The target is tRNA threonylcarbamoyladenosine biosynthesis protein TsaE, from Alphaproteobacteria.

Target sequence: MVLSSSHRCSDLAATGSLAAAVAEHLKIGDVVLLDGPIGAGKTHFVSALAAALGSSDQVTSPTYTIMHYYEASAGQLLHVDAYRLSGIGEYRDLGMDELAPEAITAVEWGERVAGAHPEHLSLRFAFVAGDDDARSVTIKASGSRWQSVVGTTQEAT

Starting minibinder sequence: GAKEFIELLLSFIPEKLKKKAKGSIDKVLERLAKIEDPEKRAEHAGYMFNFLAQKHAKRSKDPKDKKEWEEALKKIDEAGKERFGNQ

Predicted structure:
Amino acid sequence: MVLSSSHRCSDLAATGSLAAAVAEHLKIGDVVLLDGPIGAGKTHFVSALAAALGSSDQVTSPTYTIMHYYEASAGQLLHVDAYRLSGIGEYRDLGMDELAPEAITAVEWGERVAGAHPEHLSLRFAFVAGDDDARSVTIKASGSRWQSVVGTTQEAT
Amino acid sequence: GAKEFIELLLSFIPEKLKKKAKGSIDKVLERLAKIEDPEKRAEHAGYMFNFLAQKHAKRSKDPKDKKEWEEALKKIDEAGKERFGNQ
């Protein structure tokens, strides 16, 4: 199963389907970075991701609390909002070096801390001109863990 | 300061629960001790004790313990929001 590097999600249900597809590739220790402007769908994606991983927890943006914990049948899910963090140092001060290996981690505004996770999947959300319901989602792999998961040449597998 | 705020957050956790969670509390305190800026240390205490209480509240098997963690979480969350929530 290979994820396309570019997706047009026509509505929230399509964003949820993308989250389910991403969830199929996730294992404990994996990190997903979510970026894009405010209101572009990052937290909705985490909510759908948590549901696809088997969580019934209510997902809200962590914002000022920085970190939320969710129980899922696939394991523990960490939901981090890096917007207020100054960088990798402050992120690591949260104990992420110990926490992330034991969980699936989703980081909103994650490019600020990308260097802390050489192996990660990155999703960038953008608005679509002329369509308030649609979002453009670009998926990029970082590290060998993800290279075969995200198609740059669309392999037939 | 930072020491007083950390002591406040700990005071919201009942002693019985502190004993059961001693390992995870000690780890938070060790991480906080490495943060040189006292203001940042206090901010992170809010984040880390909030997270600790969330996890224990969700993972506790004893309904009484779960309720007490949820009450501690509420107080920890309110204290952090009051001090740092509008930065």

Nothing here has been tested at the bench: the structures and all effects on binding are a model's predictions.

## Mutant 1: K40F+M48R

What happens when the binder's third helix receives K40F+M48R?

Prediction: The pair is computed to be strongly unfavorable, so the starting sequence remains the working design. Binder K40 forms a salt bridge with target E90, whereas F40 finds no lasting partner. R48 still lies against target L94, as methionine does, and adds a hydrogen bond to its backbone. The lost salt bridge is a plausible cost, though the substitutions are not tested separately.

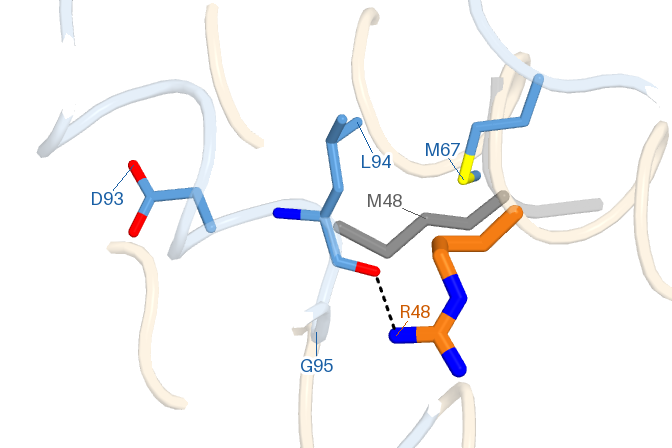
M48R near target M67, D93, L94 and G95, with the old side chain gray, the new one orange and target residues blue. The close-ups each come from a single predicted structure, whose polar contacts are dashed; the description keeps to bonds found in a majority of the models.

## Mutant 2: Y47L+F51N+K58L+K81L

How does the binder respond to Y47L+F51N+K58L+K81L, spread over helices 3 and 4?

Prediction: This set is predicted to destabilize the complex severely. In the working design, Y47 rests on target I66 and L94, F51 on a largely hydrophobic patch (M67, H68, Y69, L78, L99), and K81 on target Y64, while K58 pairs with target D57. The mutant cannot be placed reliably, so we can only infer that giving up the rings and the charge pair is costly.

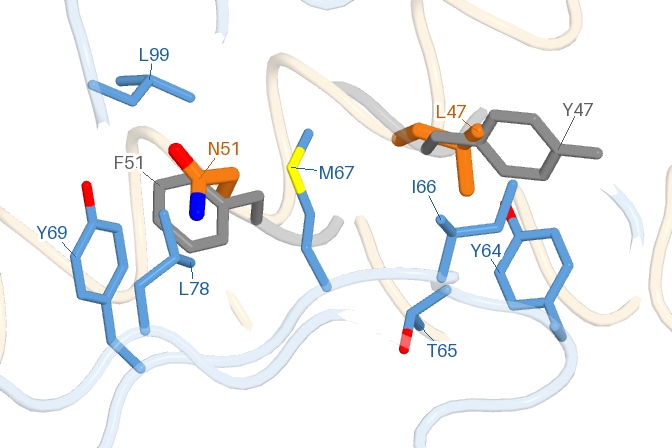
Y47L+F51N with target Y64, I66, M67, Y69, L78 and L99.

## Mutant 3: R31E+E43M+Y47H+Q54S

What would you expect of R31E+E43M+Y47H+Q54S, in helices 2 and 3?

Prediction: The combination is computed to be highly unfavorable, and its position on the target is uncertain. E43M removes a negative charge near target E90, but R31E puts one where arginine pairs with target E98. Serine is probably also too short to copy the hydrogen bonds from binder Q54 to the backbone of target M67 and Y69.

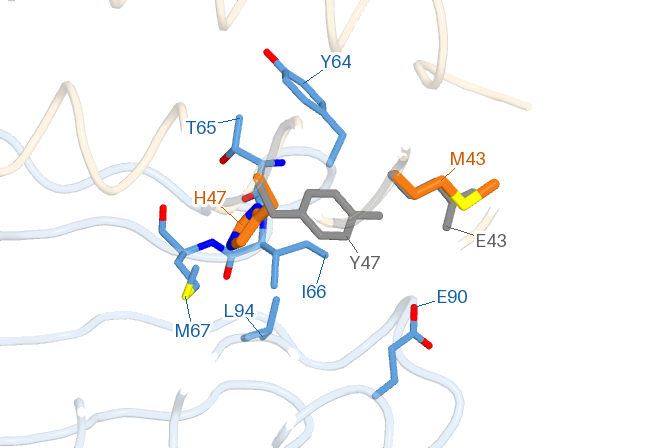
Y47H+E43M, overlaid on the working design, with target Y64, I66, E90 and L94.

## Mutant 4: K40P+N50I

Suppose helix 3 takes K40P+N50I: what follows?

Prediction: These substitutions are predicted to destabilize the complex greatly. Binder N50 only grazes target T65, while K40 supplies the salt bridge to target E90. Proline removes that charge and may disturb the helix, but with no trustworthy bound structure this remains conjecture.

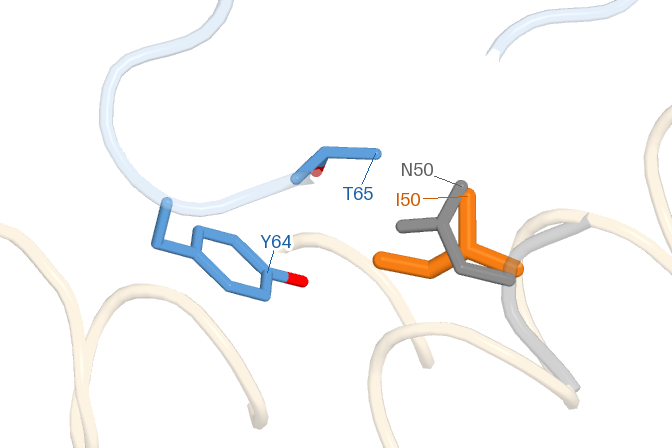
N50I beside target Y64 and T65.

## Mutant 5: R31E+I35L+H44Q+G85E

Where does R31E+I35L+H44Q+G85E take the design?

Prediction: The result is computed to be very unfavorable, with no dependable binding arrangement. Charge reversal again threatens the pairing of binder R31 with target E98, and glutamine replaces H44, which hydrogen-bonds to target E90 and lies against D93 and L94. In the binder's loops, I35 touches target D93 and G85 just brushes target Y64. No single substitution can be blamed.

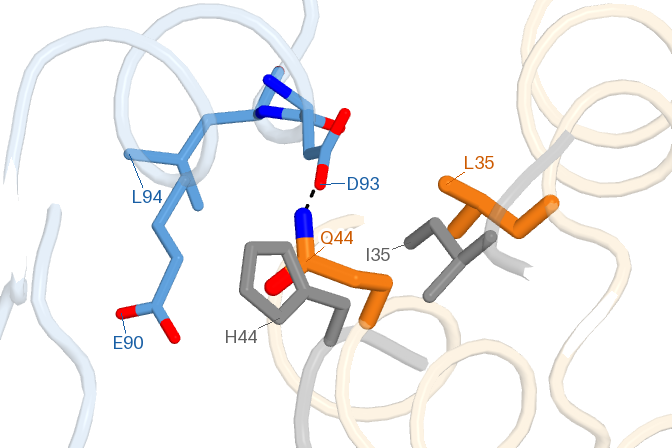
H44Q+I35L with target E90, D93 and L94.

## Mutant 6: Y47W+K81E

What do a larger ring in helix 3 and a reversed charge in helix 4, Y47W+K81E, bring?

Prediction: The pair is predicted to stabilize the complex, and it enters the working design. Binder Y47 contacts target I66 and L94. W47 instead spreads across target Y64, T65, I66 and L85 and hydrogen-bonds to the Y64 backbone. Binder position 81 touches target Y64 with either charge. The indole, offering both a broad face and a hydrogen-bond donor, is the likelier contributor, although this mutant does not isolate it.

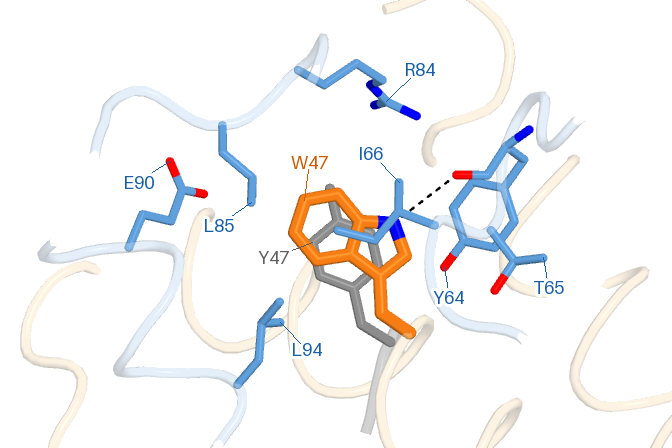
Y47W among target Y64, T65, I66, L85 and L94.

## Mutant 7: Q54Y+K55W

How do aromatic side chains fare farther along helix 3, in Q54Y+K55W?

Prediction: They are computed to be strongly unfavorable. Y54 leans on target Y69 but lacks glutamine's hydrogen bonds to the backbone of target M67 and Y69. W55 makes no persistent contact, whereas lysine reaches target Y69 and Q76. Added bulk seems a poor exchange for well-placed polar groups.

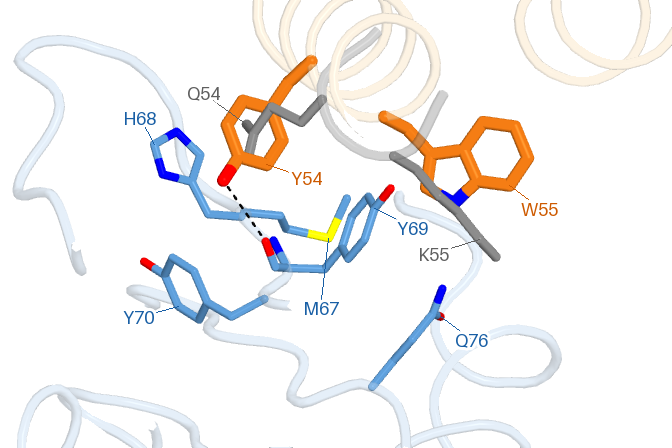
Q54Y+K55W with target M67, H68, Y69 and Q76.

## Mutant 8: I35F+F51M

What if the binder gains a ring in a loop and gives one up in helix 3, through I35F+F51M?

Prediction: The exchange is predicted to destabilize the complex substantially. F35 touches target D93 just as isoleucine does. M51 keeps target M67, Y69 and L78 but lets go of H68 and L99, and neighboring contacts shift. Flexible methionine may fit this patch less well, though a cost from F35 cannot be excluded.

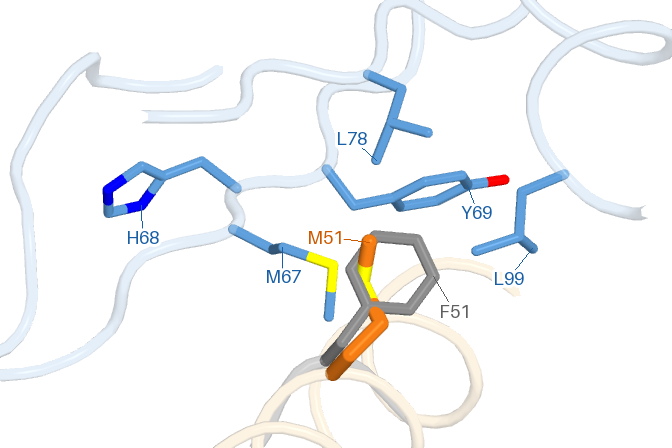
F51M facing target M67, H68, Y69, L78 and L99.

## Mutant 9: E43G+Q87A

What comes of trimming side chains in helix 3 and at the binder's C terminus with E43G+Q87A?

Prediction: The trimming is computed to be unfavorable. Binder E43 sits near the like charge of target E90, but in the working design it also forms a salt bridge with target R84. Glycine removes both interactions, and the bridge from binder K40 to target E90 disappears too. A87 loses only a glancing touch on target R84. The lost pairings, and glycine's low helix propensity, may outweigh the relief from repulsion.

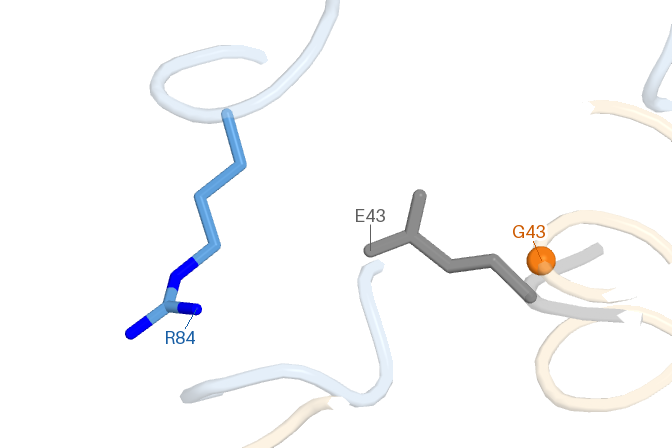
E43G beside target R84.

## Mutant 10: H44M+F51L

How does helix 3 do when H44M+F51L replaces rings with aliphatic side chains?

Prediction: The change is computed to be favorable, and this mutant becomes the working design. M44 gives up histidine's hydrogen bond to target E90 and settles against D93 and L94. L51 retains target M67, Y69, L78 and L99, dropping H68, so this patch apparently does not require an aromatic partner. Binder K27 also gains a salt bridge with target E98. These mixed gains and losses do not clearly explain the improvement.

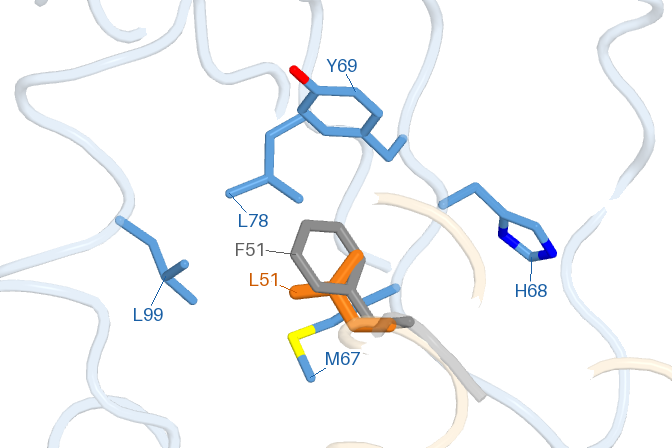
F51L facing target M67, H68, Y69, L78 and L99.

## Mutant 11: Q54N+E81R

What is the effect of a shorter amide and a charge reversal, Q54N+E81R?

Prediction: Together they are predicted to destabilize the complex. N54 still bonds to the backbone of target Y69 and adds a hydrogen bond to H68, but misses the M67 backbone. R81 touches target Y64 as glutamate does. Glutamine's longer reach may matter more than the added contacts.

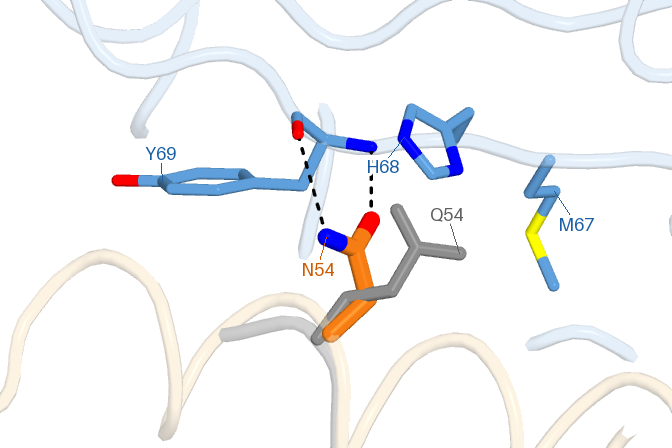
Q54N alongside target M67, H68 and Y69.

## Mutant 12: W47Y+M48F

Which way does W47Y+M48F, in the middle of helix 3, tip the balance?

Prediction: It is computed to be highly unfavorable. Y47 picks up target L94 but loses tryptophan's contacts with target R84 and L85. F48 touches target M67 and D93 as well as L94, yet binder K27, R31 and I35 all lose contacts. Perhaps the bulkier residue at 48 pushes that part of the binder away.

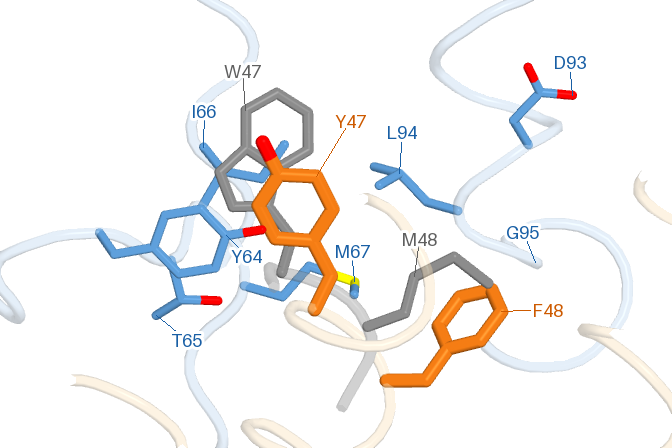
W47Y+M48F with target Y64, I66, M67, D93 and L94.

## Mutant 13: L51A+D77E

What should we expect from L51A+D77E, in helices 3 and 4?

Prediction: This pair is predicted to destabilize the complex greatly. A51 reaches only target M67, leaving Y69, L78 and L99 behind. E77 rests on target T65, which aspartate merely skims. The simplest reading is that a methyl group cannot cover the hydrophobic patch.

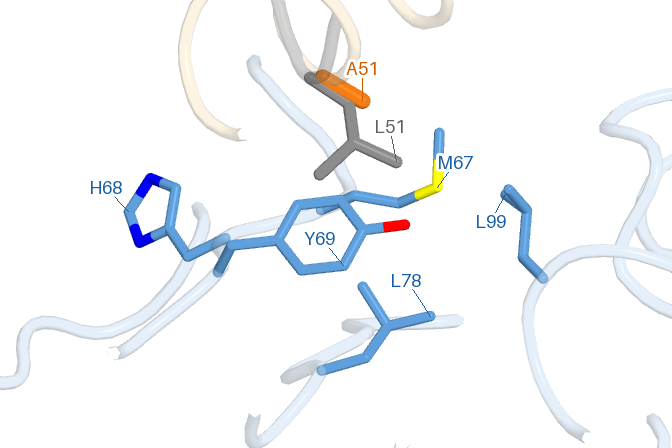
L51A facing target M67, Y69, L78 and L99.

## Mutant 14: Q54H+K55N+F84V+Q87P

What happens when Q54H+K55N+F84V+Q87P alters both helix 3 and the binder's C-terminal region?

Prediction: The set is computed to be very unfavorable, and its bound arrangement is unresolved. At stake are the backbone hydrogen bonds made by binder Q54, the contact of K55 with target Y69, and that of F84 with target Y64. Binder Q87 has no stable partner to lose. Replacing Q54 is a reasonable suspect, but the effects cannot be separated.

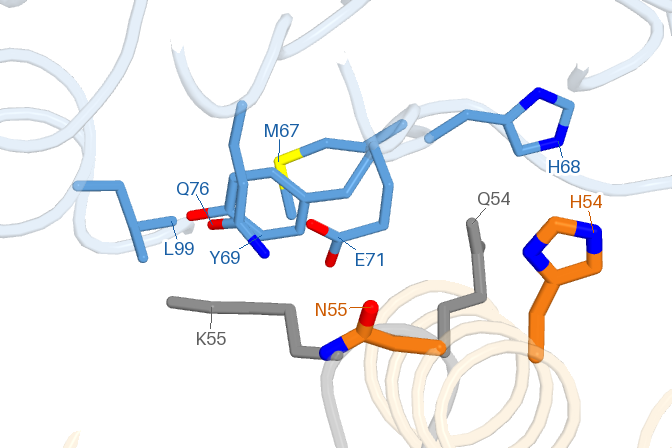
Q54H+K55N near target M67, H68, Y69 and Q76.

## Mutant 15: R31M+F84M

How do methionines in helices 2 and 4, R31M+F84M, affect the complex?

Prediction: They are predicted to destabilize it severely. Binder R31 lies against target G95 and forms salt bridges with D97 and E98, while M31 makes only faint contact nearby. M84 still touches target Y64, though binder E81 no longer does. The acidic stretch of the target probably needs a positive partner.

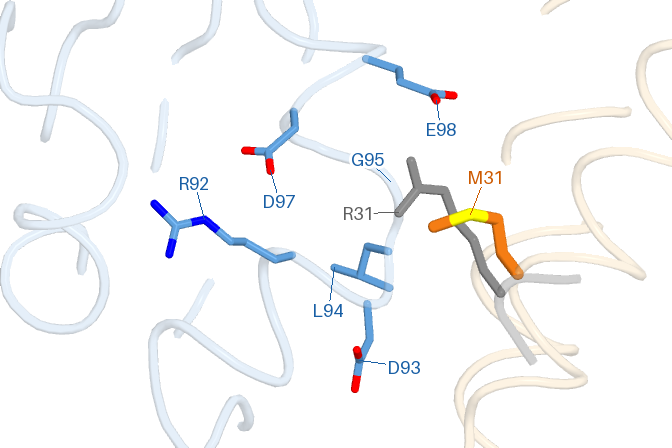
R31M near target D93, G95, D97 and E98.

## Mutant 16: D26E+M44H+M48Q+K55I

What do you make of D26E+M44H+M48Q+K55I, in helices 2 and 3?

Prediction: The combination is predicted to stabilize the complex and is carried into the working design. The restored H44 hydrogen-bonds to target E90 while touching D93 and L94. Q48 stays against target L94 and adds a hydrogen bond to the D93 backbone. I55 keeps the contact with target Y69, and binder position 26 remains unengaged. The new hydrogen bonds may outweigh the loss of the bridge from binder K27 to target E98, but the credit belongs to the group.

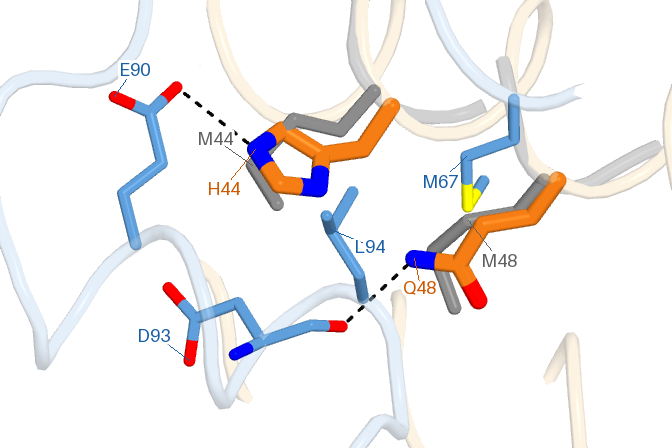
M44H+M48Q with target M67, E90, D93 and L94.

## Mutant 17: G46S+W47Y

How do the adjacent helix 3 substitutions G46S+W47Y play out?

Prediction: They are computed to be unfavorable. The backbone of binder G46 hydrogen-bonds to target Y64, which S46 hardly meets. Y47 preserves much of tryptophan's packing but loses target L85 and the bond to the Y64 backbone. A tiny residue beside a large one may let the helix approach this target loop closely.

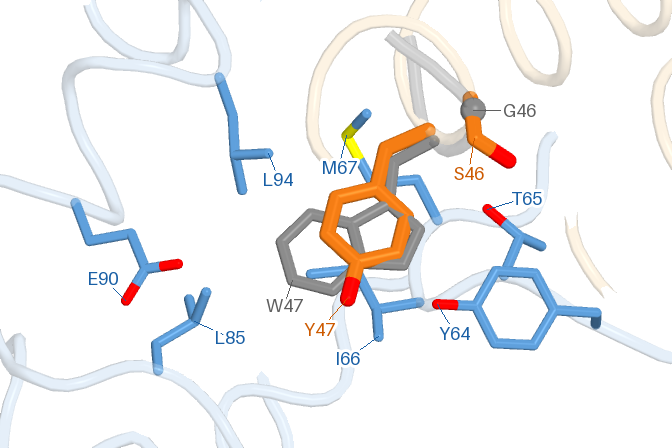
W47Y+G46S with target Y64, T65, I66, L85 and L94.

## What the predictions favor

The best design is mutant 16, which carries D26E+Y47W+M48Q+F51L+K55I+K81E relative to the start. It is computed to be far more favorable than the starting binder, and its interface is modelled with confidence.

Final sequence: GAKEFIELLLSFIPEKLKKKAKGSIEKVLERLAKIEDPEKRAEHAGWQFNLLAQIHAKRSKDPKDKKEWEEALKKIDEAGEERFGNQ

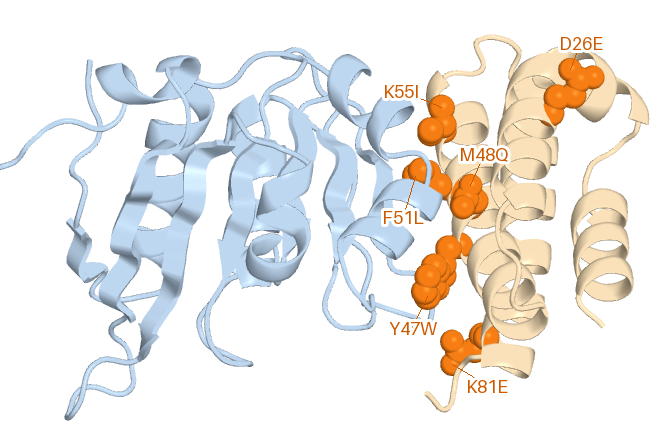
The whole final complex, with the target pale blue, the binder pale orange and side chains that differ from the start as orange spheres.

Because every mutant combines substitutions, preferences at single positions are inferences. The predictions favor an interface carried by binder helix 3. Tryptophan at 47, beside glycine at 46, covers the target loop from Y64 to I66. Position 51 calls for a substantial hydrophobic side chain, leucine or phenylalanine, against target M67 and L78, while isoleucine or lysine at 55 can lie against target Y69.

Around these, the predictions favor polar groups with suitable reach: binder H44 for target E90, Q48 for the backbone of target D93, and Q54 for the backbone of target M67 and Y69. Positive charges at binder 31, 40 and 58 complement target E98, E90 and D57, respectively.

The predictions weigh against removing those charges, shrinking binder 47, putting alanine, asparagine or methionine at 51, replacing Q54, adding aromatic bulk at 48 or 55, and introducing proline or further glycine early in helix 3.